# Changing a nanobody against arsenate reductase, mutant by mutant

The target was arsenate reductase from Alphaproteobacteria: MINIYGLKNCDSCRKAIKWLNDNNHSYEFFDFKKNSITKDKIKEWLKVHGIDKILNKKSTTWRQLDQNLRDNYESDALTILENFPTLIKRPFWEINSKTLKTLEPGFLDEQKKYLEELKK

The starting nanobody, numbered sequentially along the chain, was: QVQLVESGGGLVQAGGSLRLSCAASRRIDDFNAMAWFRQAPGKEREFVAKIVIEFDITTYGDSVKGRFTISRDKGKNTVYLQMDSLKPEDTAVYYCAAGLSVNNNQPPEAYDYWGQGTQVTVSS

The two are predicted to dock like this:
């Protein structure tokens, strides 16, 4: 089971959803604005990928974040992602409710290739 | 509690067009997806088209790509199937389906609610 996290109006998320449907993948979509993510899940995500692979520093939310949190984002990573989930790069992936080192956030050819390999 | 009612079927010559409608008894925004399936005599139900409601993203079966278009009316609880360039092979009973929690997929088992169907017959 593919879990995809993101925002319904995010271009990369929309492309990923279209691709999943066109290629007949089973998936469940979790909108960051509608779904709280448990602290334990965020800890797992940070452990697997690290903050620099997860954190979206290009977002408006990042620029508006309190300066103390921005300056200390590595040590405050859990607090930041728990309270501001739109800072998580999207789409964010889980397979069978676990994120995988080999399936990094985003939707590029690498993600497509890995997801097709899972069907085999 | 949920009723889906298809309409717009009929007899049409090859090369012609039909527009099917599916009226839902409640808001289609309550569903994750709505779809059209078809079943010809002696065959299993075949996926035709799906609209993923949250995204307004459409997906088509290989045999109908480029000829059929699924759409919805945001102001009404209605989903449409515009069928163009019809072929005798398109002859079937067409069913509307709706799913609450599944964002896949082509198997009929993924859908929670079904209409009773409307006949489409394409003469050669």
């Amino acid at each position: 089971m593919i879990n995809i996290y993101g925002l319904k109006n995010c271009d990369s998320c929309r492309k990923a959803i279209k691709w999943l449907n066109d290629n007949n993948h089973s998936y469940e979509f979790f909108d960051f604005k509608k779904n709280s993510i448990t602290k334990d899940k965020i800890k797992e995500w940070l452990k697997v990928h690290g903050i620099d692979k997860i954190l979206n520093k290009k977002s408006t939310t990042w620029r508006q974040l309190d300066q103390n949190l921005r300056d200390n984002y590595e040590s405050d990573a859990l607090t930041i992602l728990e309270n501001f989930p739109t800072l998580i790069k999207r789409p964010f992936w889980e397979i069978n409710s676990k994120t995988l080192k080999t399936l990094e956030p985003g939707f590029l050819d690498e993600q497509k290739k890995y997801l097709e390999e899972l069907k085999k | 509690q949920v009723q889906l009612v298809e309409s717009g079927g009929g007899l049409v010559q090859a090369g012609g067009s039909l527009r099917l409608s599916c009226a839902a008894s409640r808001r289609i925004d309550d569903f994750n997806a709505m779809a059209w399936f078809r079943q010809a005599p002696g065959k299993e139900r075949e996926f035709v088209a799906k609209i993923v409601i949250e995204f307004d993203i459409t997906t088509y079966g290989d045999s109908v790509k480029g000829r059929f278009t699924i759409s919805r009316d945001k102001g009404k609880n209605t989903v449409y199937l515009q069928m163009d360039s019809l072929k005798p092979e398109d002859t079937a009973v067409y069913y509307c389906a709706a799913g609450l929690s599944v964002n896949n997929n082509q198997p009929p088992e993924a859908y929670d609610y079904w209409g009773q169907g409307t006949q489409v017959t394409v003469s050669s």

All structures and shifts in binding described here came from computation, not from measurement.

## T59R+N105L+P107Q

In the starting nanobody, T59 in CDR2 rested against target N21. In CDR3, N105 hydrogen-bonded to target N24, while P107 had no lasting contact.

Changing all three lowered predicted affinity. The mutant could not be placed reliably on the target, leaving its contacts unknown. Leucine cannot make a side-chain hydrogen bond, which may have been part of the cost.

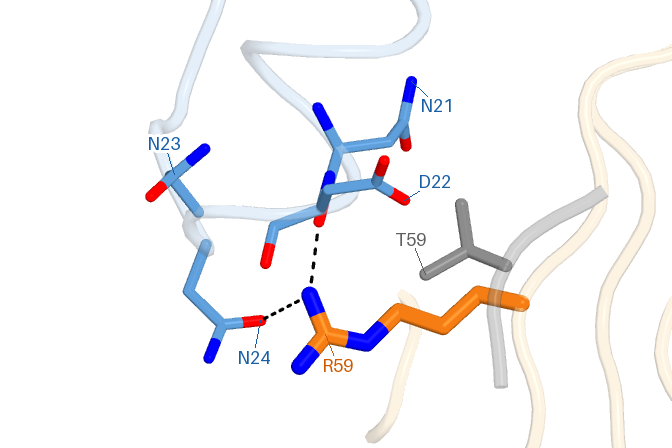
T59R near target N21, D22, N23 and N24, with the old side chain in gray, the new one in orange and target residues in blue. These views use one predicted model apiece and draw its polar contacts as dashes; the description keeps to bonds found in a majority of the models.

## T59V+N103D

This mutant swapped the hydroxyl of T59, beside target N21, for a methyl group. It also put a negative charge in place of N103, which lay against target Y27.

Predicted affinity fell, and no dependable structure of the complex emerged. Both changes roughly preserved size, so polarity or charge was a likelier cause than crowding.

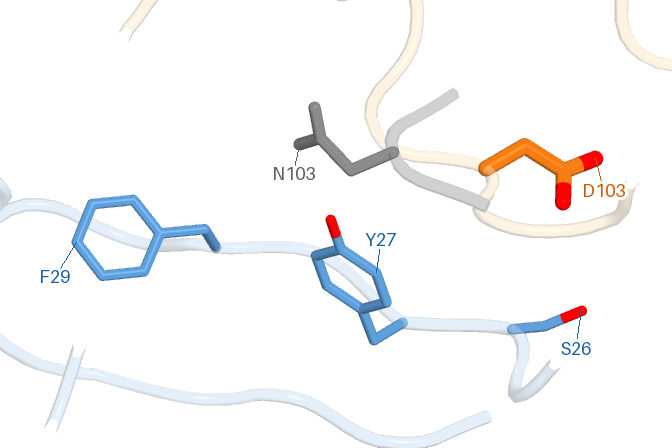
N103D laid onto the parent's pose, near target S26, Y27 and F29.

## I57V+N105D

I57, which nestled against target I17 and K18, lost one carbon. N105, the partner of target N24, became an acid.

The pair had lower predicted affinity than the parent sequence. Its position on the target was uncertain, but valine may have filled the hydrophobic contact less well, and aspartate lacks asparagine's hydrogen-bond donor.

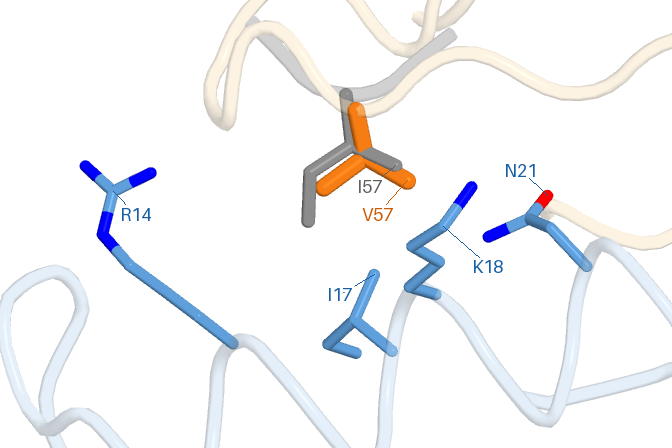
I57V beside target R14, I17, K18 and N21.

## F55W+T58I+T59S

Three CDR2 residues changed together. F55 had touched target K8, I17 and F29 and made a backbone hydrogen bond to R14. T58 had a backbone hydrogen bond to target K18, and T59 met target N21.

Predicted affinity was lower, so the starting design remained the parent sequence. With no trustworthy model of the complex, the loss could not be traced to any one change.

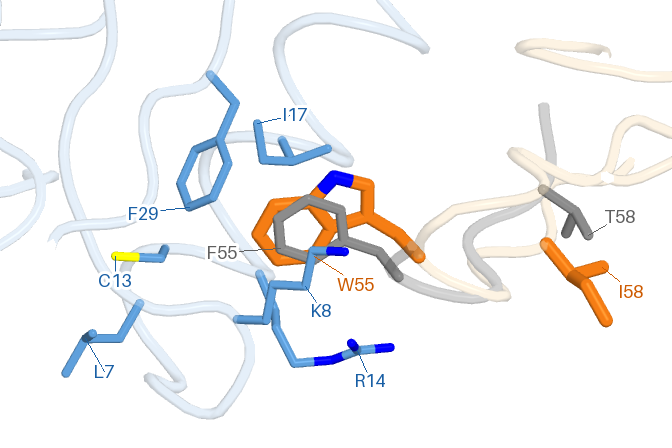
F55W and T58I, with target residues including K8, R14, I17 and F29.

## V102T+N103I+N104Q

These changes covered consecutive CDR3 positions. V102 had no stable partner, N103 leaned on target Y27, and N104 touched and hydrogen-bonded to target S26.

Predicted affinity was far higher, and this mutant became the parent sequence. T102 hydrogen-bonded to target E28, I103 sat against target M1 and E28, and Q104 lay along target Y27, joined to it backbone to backbone. Elsewhere, T59 gained a hydrogen bond to target D22, and N105 gained one to target N21.

The loop probably fitted better along this stretch of the target, with a hydroxyl for the glutamate and a nonpolar side chain for the methionine. No single change could be given the credit.

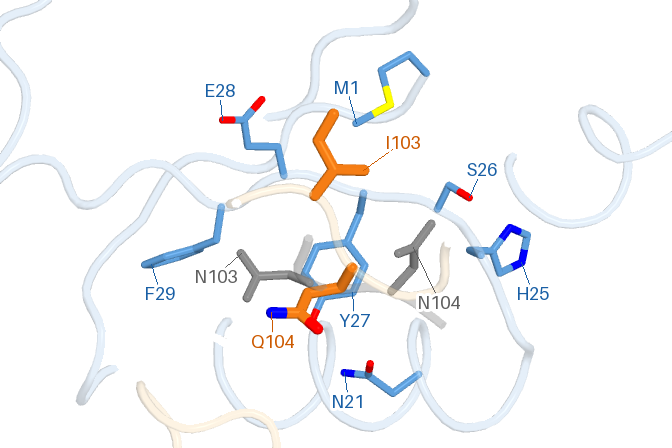
N104Q and N103I, with target residues including M1, S26, Y27 and E28.

## K50V+V52W

In CDR2, K50 hydrogen-bonded to target N21, while V52 only grazed target N21 and Y27. The first became valine and the second tryptophan.

The result was a large drop in predicted affinity, with no clear binding arrangement. Valine could not have kept the lysine's hydrogen bond, and tryptophan may have been too bulky for the space.

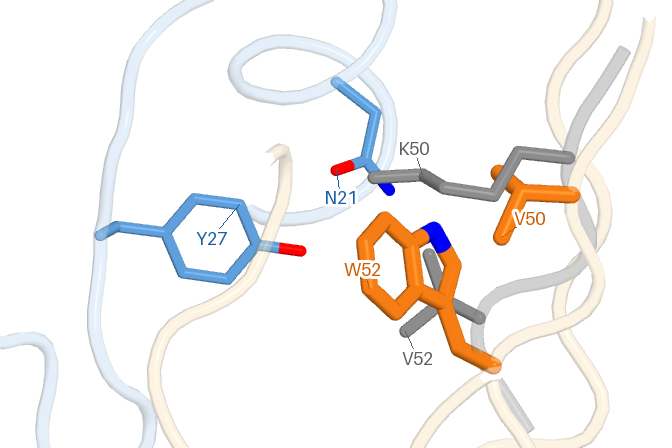
V52W and K50V beside target N21 and Y27.

## Q106N+P107R+A110G

None of these three CDR3 residues held a consistent contact with the target in the parent sequence.

Together the changes raised predicted affinity, and all were carried forward. N106 hydrogen-bonded to target N24 and to the backbone of target N21. R107 just brushed target S26, and G110 had no regular partner. Meanwhile, N105 moved from target N21 and N24 to S26, and T59 added a bond to the backbone of target D22.

The shorter amide at 106 plausibly suited these polar groups, though removing a proline and adding a glycine could also have let the loop settle differently.

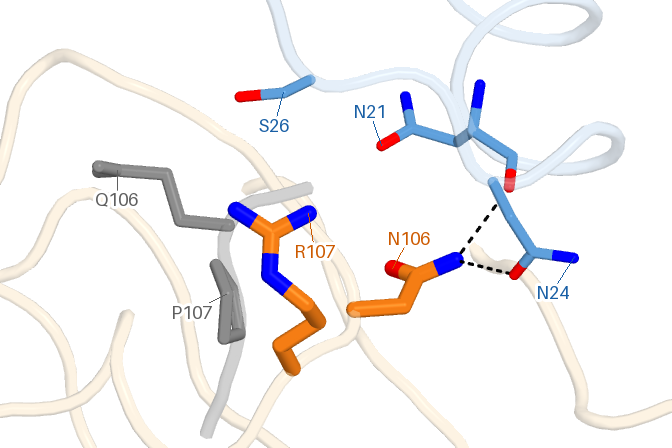
Q106N and P107R near target N21, N24 and S26, with the old binder laid onto the new pose.

## N105H+N106D

N105, now resting on target S26, became histidine. N106, bonded to target N24 and the N21 backbone, became aspartate.

Predicted affinity was far lower, and the contacts could not be assigned. Aspartate cannot donate a hydrogen bond to a backbone carbonyl as asparagine can, which offered one explanation. The larger ring at 105 offered another.

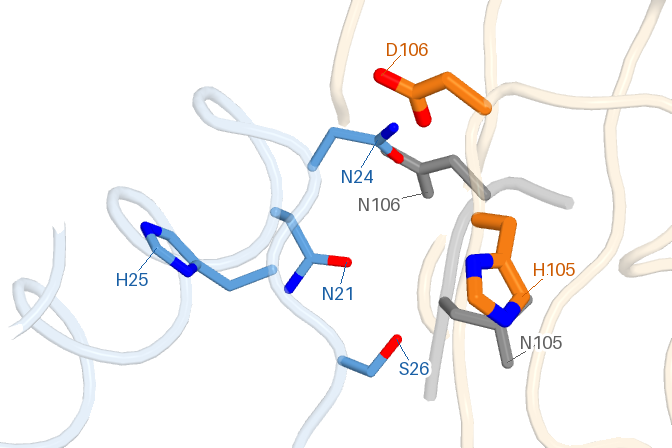
N105H and N106D beside target N21, N24, H25 and S26.

## E54K+I57L

E54 touched target K8 and F29 and formed a salt bridge with target K34, although it also sat near the target's negatively charged D31. Its charge was reversed, while I57, against target I17 and K18, became leucine.

This mutant fell far below the parent sequence in predicted affinity. K54 still touched target K8 and F29, but the salt bridge was gone. L57 kept the old contacts and also reached target R14. K50 settled against target N21, and T59 lost its bond to the target's D22 backbone.

With packing largely preserved, a positive charge near two target lysines was the likelier problem, though the leucine was not tested alone.

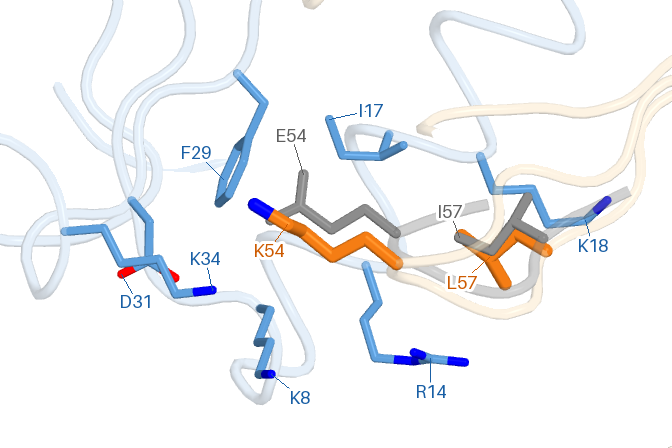
E54K and I57L, with target residues including K8, I17, K18, D31 and K34.

## K50Q+F55H+T102Q

K50 and T102 hydrogen-bonded to target N21 and E28, respectively. The F55 ring sat among target K8, R14, I17 and F29.

Replacing all three sharply lowered predicted affinity and left the binding geometry unresolved. Histidine, being more polar, may have suited the phenylalanine's site poorly, and the glutamines may have had the wrong reach for the old hydrogen bonds.

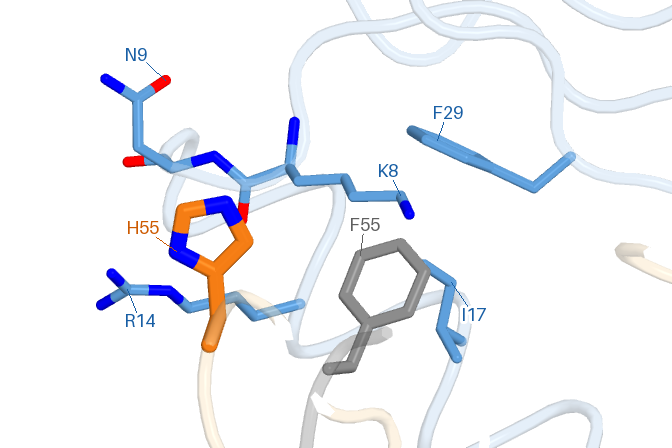
F55H among target K8, N9, R14, I17 and F29.

## F55W+N105G+R107S

Here F55, on the target patch around I17 and F29, grew to tryptophan. N105, which lay against target S26, and R107, which skimmed it, both shrank.

Predicted affinity went down. W55 kept the phenylalanine's contacts and added target C13, and K50 came to rest on target N21. However, E54 lost its salt bridge to target K34 and its contact with F29. G105 made only glancing contact with target H25 and S26, and S107 had no persistent partner.

The larger ring may have displaced its neighbor E54, or the trimmed CDR3 may have offered too little contact.

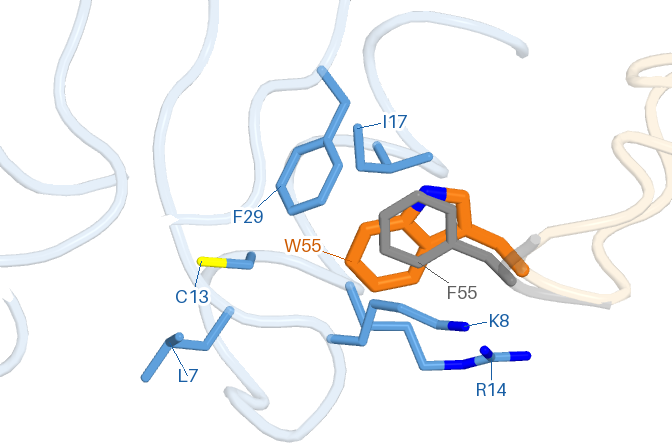
F55W among target L7, K8, C13, R14, I17 and F29.

## I103Y+Q104N+N106R

I103 touched target M1 and E28, Q104 paired with the backbone of target Y27, and N106 bridged target N21 and N24.

Far lower predicted affinity followed, without a reliable placement of the nanobody. Two bulkier side chains and a shortened one could have upset the fit of CDR3, but their effects could not be separated.

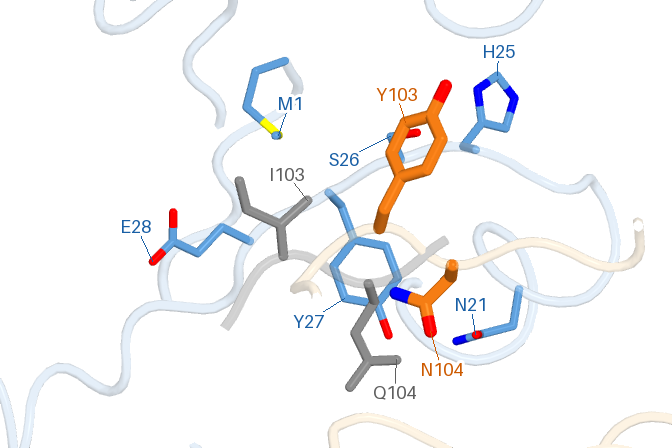
Q104N and I103Y, with target residues including M1, S26, Y27 and E28.

## F55E+I57D+T59I

Acids replaced F55 and I57, which together covered target K8, R14, I17, K18 and F29. Isoleucine replaced T59, which touched target N21 and hydrogen-bonded to D22.

Predicted affinity dropped steeply, and the modelled complex was too uncertain to interpret. Acids might seem a good match for lysine and arginine, but the carbon stems of those target residues probably formed a greasy surface with I17 and F29. Losing the hydroxyl at 59 may have added to the cost.

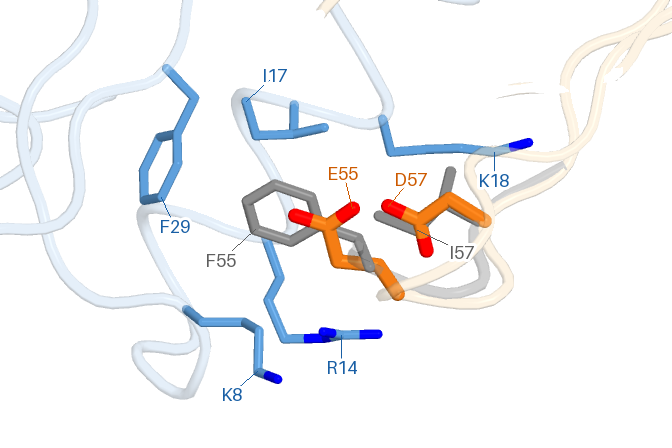
F55E and I57D laid onto the parent's pose, near target K8, R14, I17, K18 and F29.

## N105T+N106W+G110S

In the parent sequence, N105 leaned on target S26, N106 bonded to target N21 and N24, and G110 had no sustained contact.

The mutant's predicted affinity was much lower. T105 made a hydrogen bond to target S26, but W106 merely lay against target N24, without the asparagine's bonds. S110 found no partner, and T59 lost its bond to the target's D22 backbone. The lost polar contacts probably outweighed the new one.

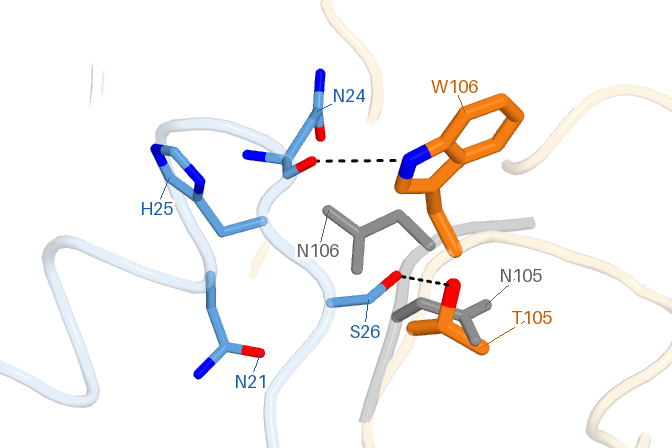
N106W and N105T beside target N21, N24, H25 and S26.

## G99L+N105T

G99, a CDR3 residue with no stable target contact, became leucine. N105, against target S26, again became threonine, this time with N106 in place.

Predicted affinity rose, making this the new parent sequence. T105 hydrogen-bonded to target S26, L99 made no lasting contact, and I103 no longer touched target E28.

The new bond may have helped, and leucine may have stiffened the loop, though the contacts revealed no role for it. The result also suggested that threonine was not the previous mutant's main problem.

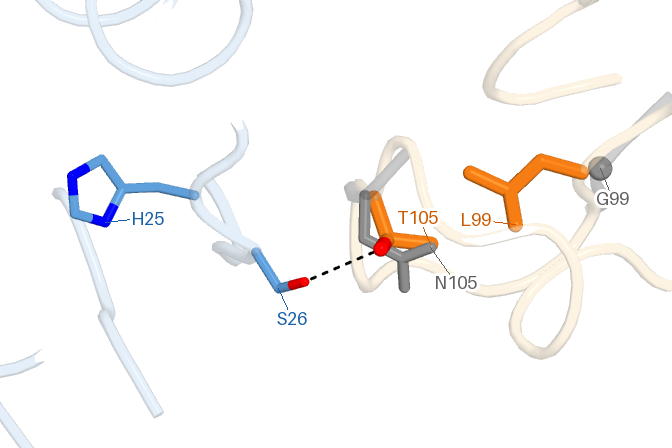
N105T and G99L, with target H25 and S26.

## F55G+N106R

This mutant removed the F55 ring from among target K8, R14, I17 and F29. It also put arginine in place of N106, the partner of target N21 and N24.

Predicted affinity came out far lower. G55 retained none of the phenylalanine's contacts. R106 bonded to the backbones of target N21 and D22 and touched N24, E54 gained a salt bridge with target K8, and T59 bonded to the target's N21 backbone. These polar gains apparently could not make up for the missing ring, although the arginine may have carried its own cost.

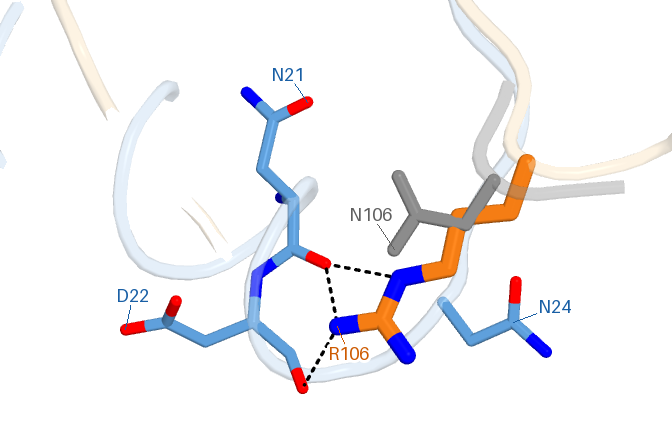
N106R beside target N21, D22 and N24.

## The resulting design and what the target favored

The best design came from the G99L+N105T mutant and carried G99L+V102T+N103I+N104Q+N105T+Q106N+P107R+A110G relative to the start. Its predicted affinity was far higher than the starting nanobody's, and its interface was modelled with confidence.

Its sequence was: QVQLVESGGGLVQAGGSLRLSCAASRRIDDFNAMAWFRQAPGKEREFVAKIVIEFDITTYGDSVKGRFTISRDKGKNTVYLQMDSLKPEDTAVYYCAALLSTIQTNRPEGYDYWGQGTQVTVSS

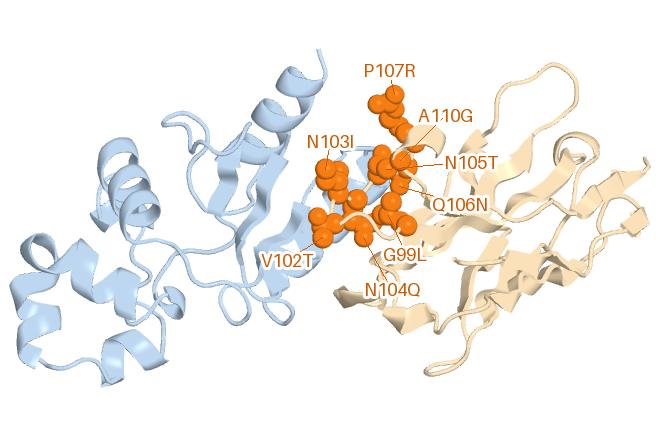
The final complex, with the target in pale blue, the nanobody in pale orange and side chains that differ from the start as orange spheres.

In CDR2, the predictions favored the original residues. These supplied a hydrophobic ring at 55 and an aliphatic side chain at 57 for the target patch around I17, with an acid at 54 for target K34. K50, T58 and T59 added hydrogen bonds to target N21, K18 and D22, respectively.

Every retained change lay in CDR3. There the predictions favored small hydroxyl side chains at 102 and 105 for target E28 and S26, and a nonpolar one at 103 for target M1. They also favored glutamine at 104 along target Y27, and a short amide at 106 for target N21 and N24.

Because changes always came in groups, the evidence on single positions was indirect. Still, the predictions argued against a positive charge at 54, polar or missing side chains on the hydrophobic patch, loss of K50 or T59, and acidic or bulky residues at 106.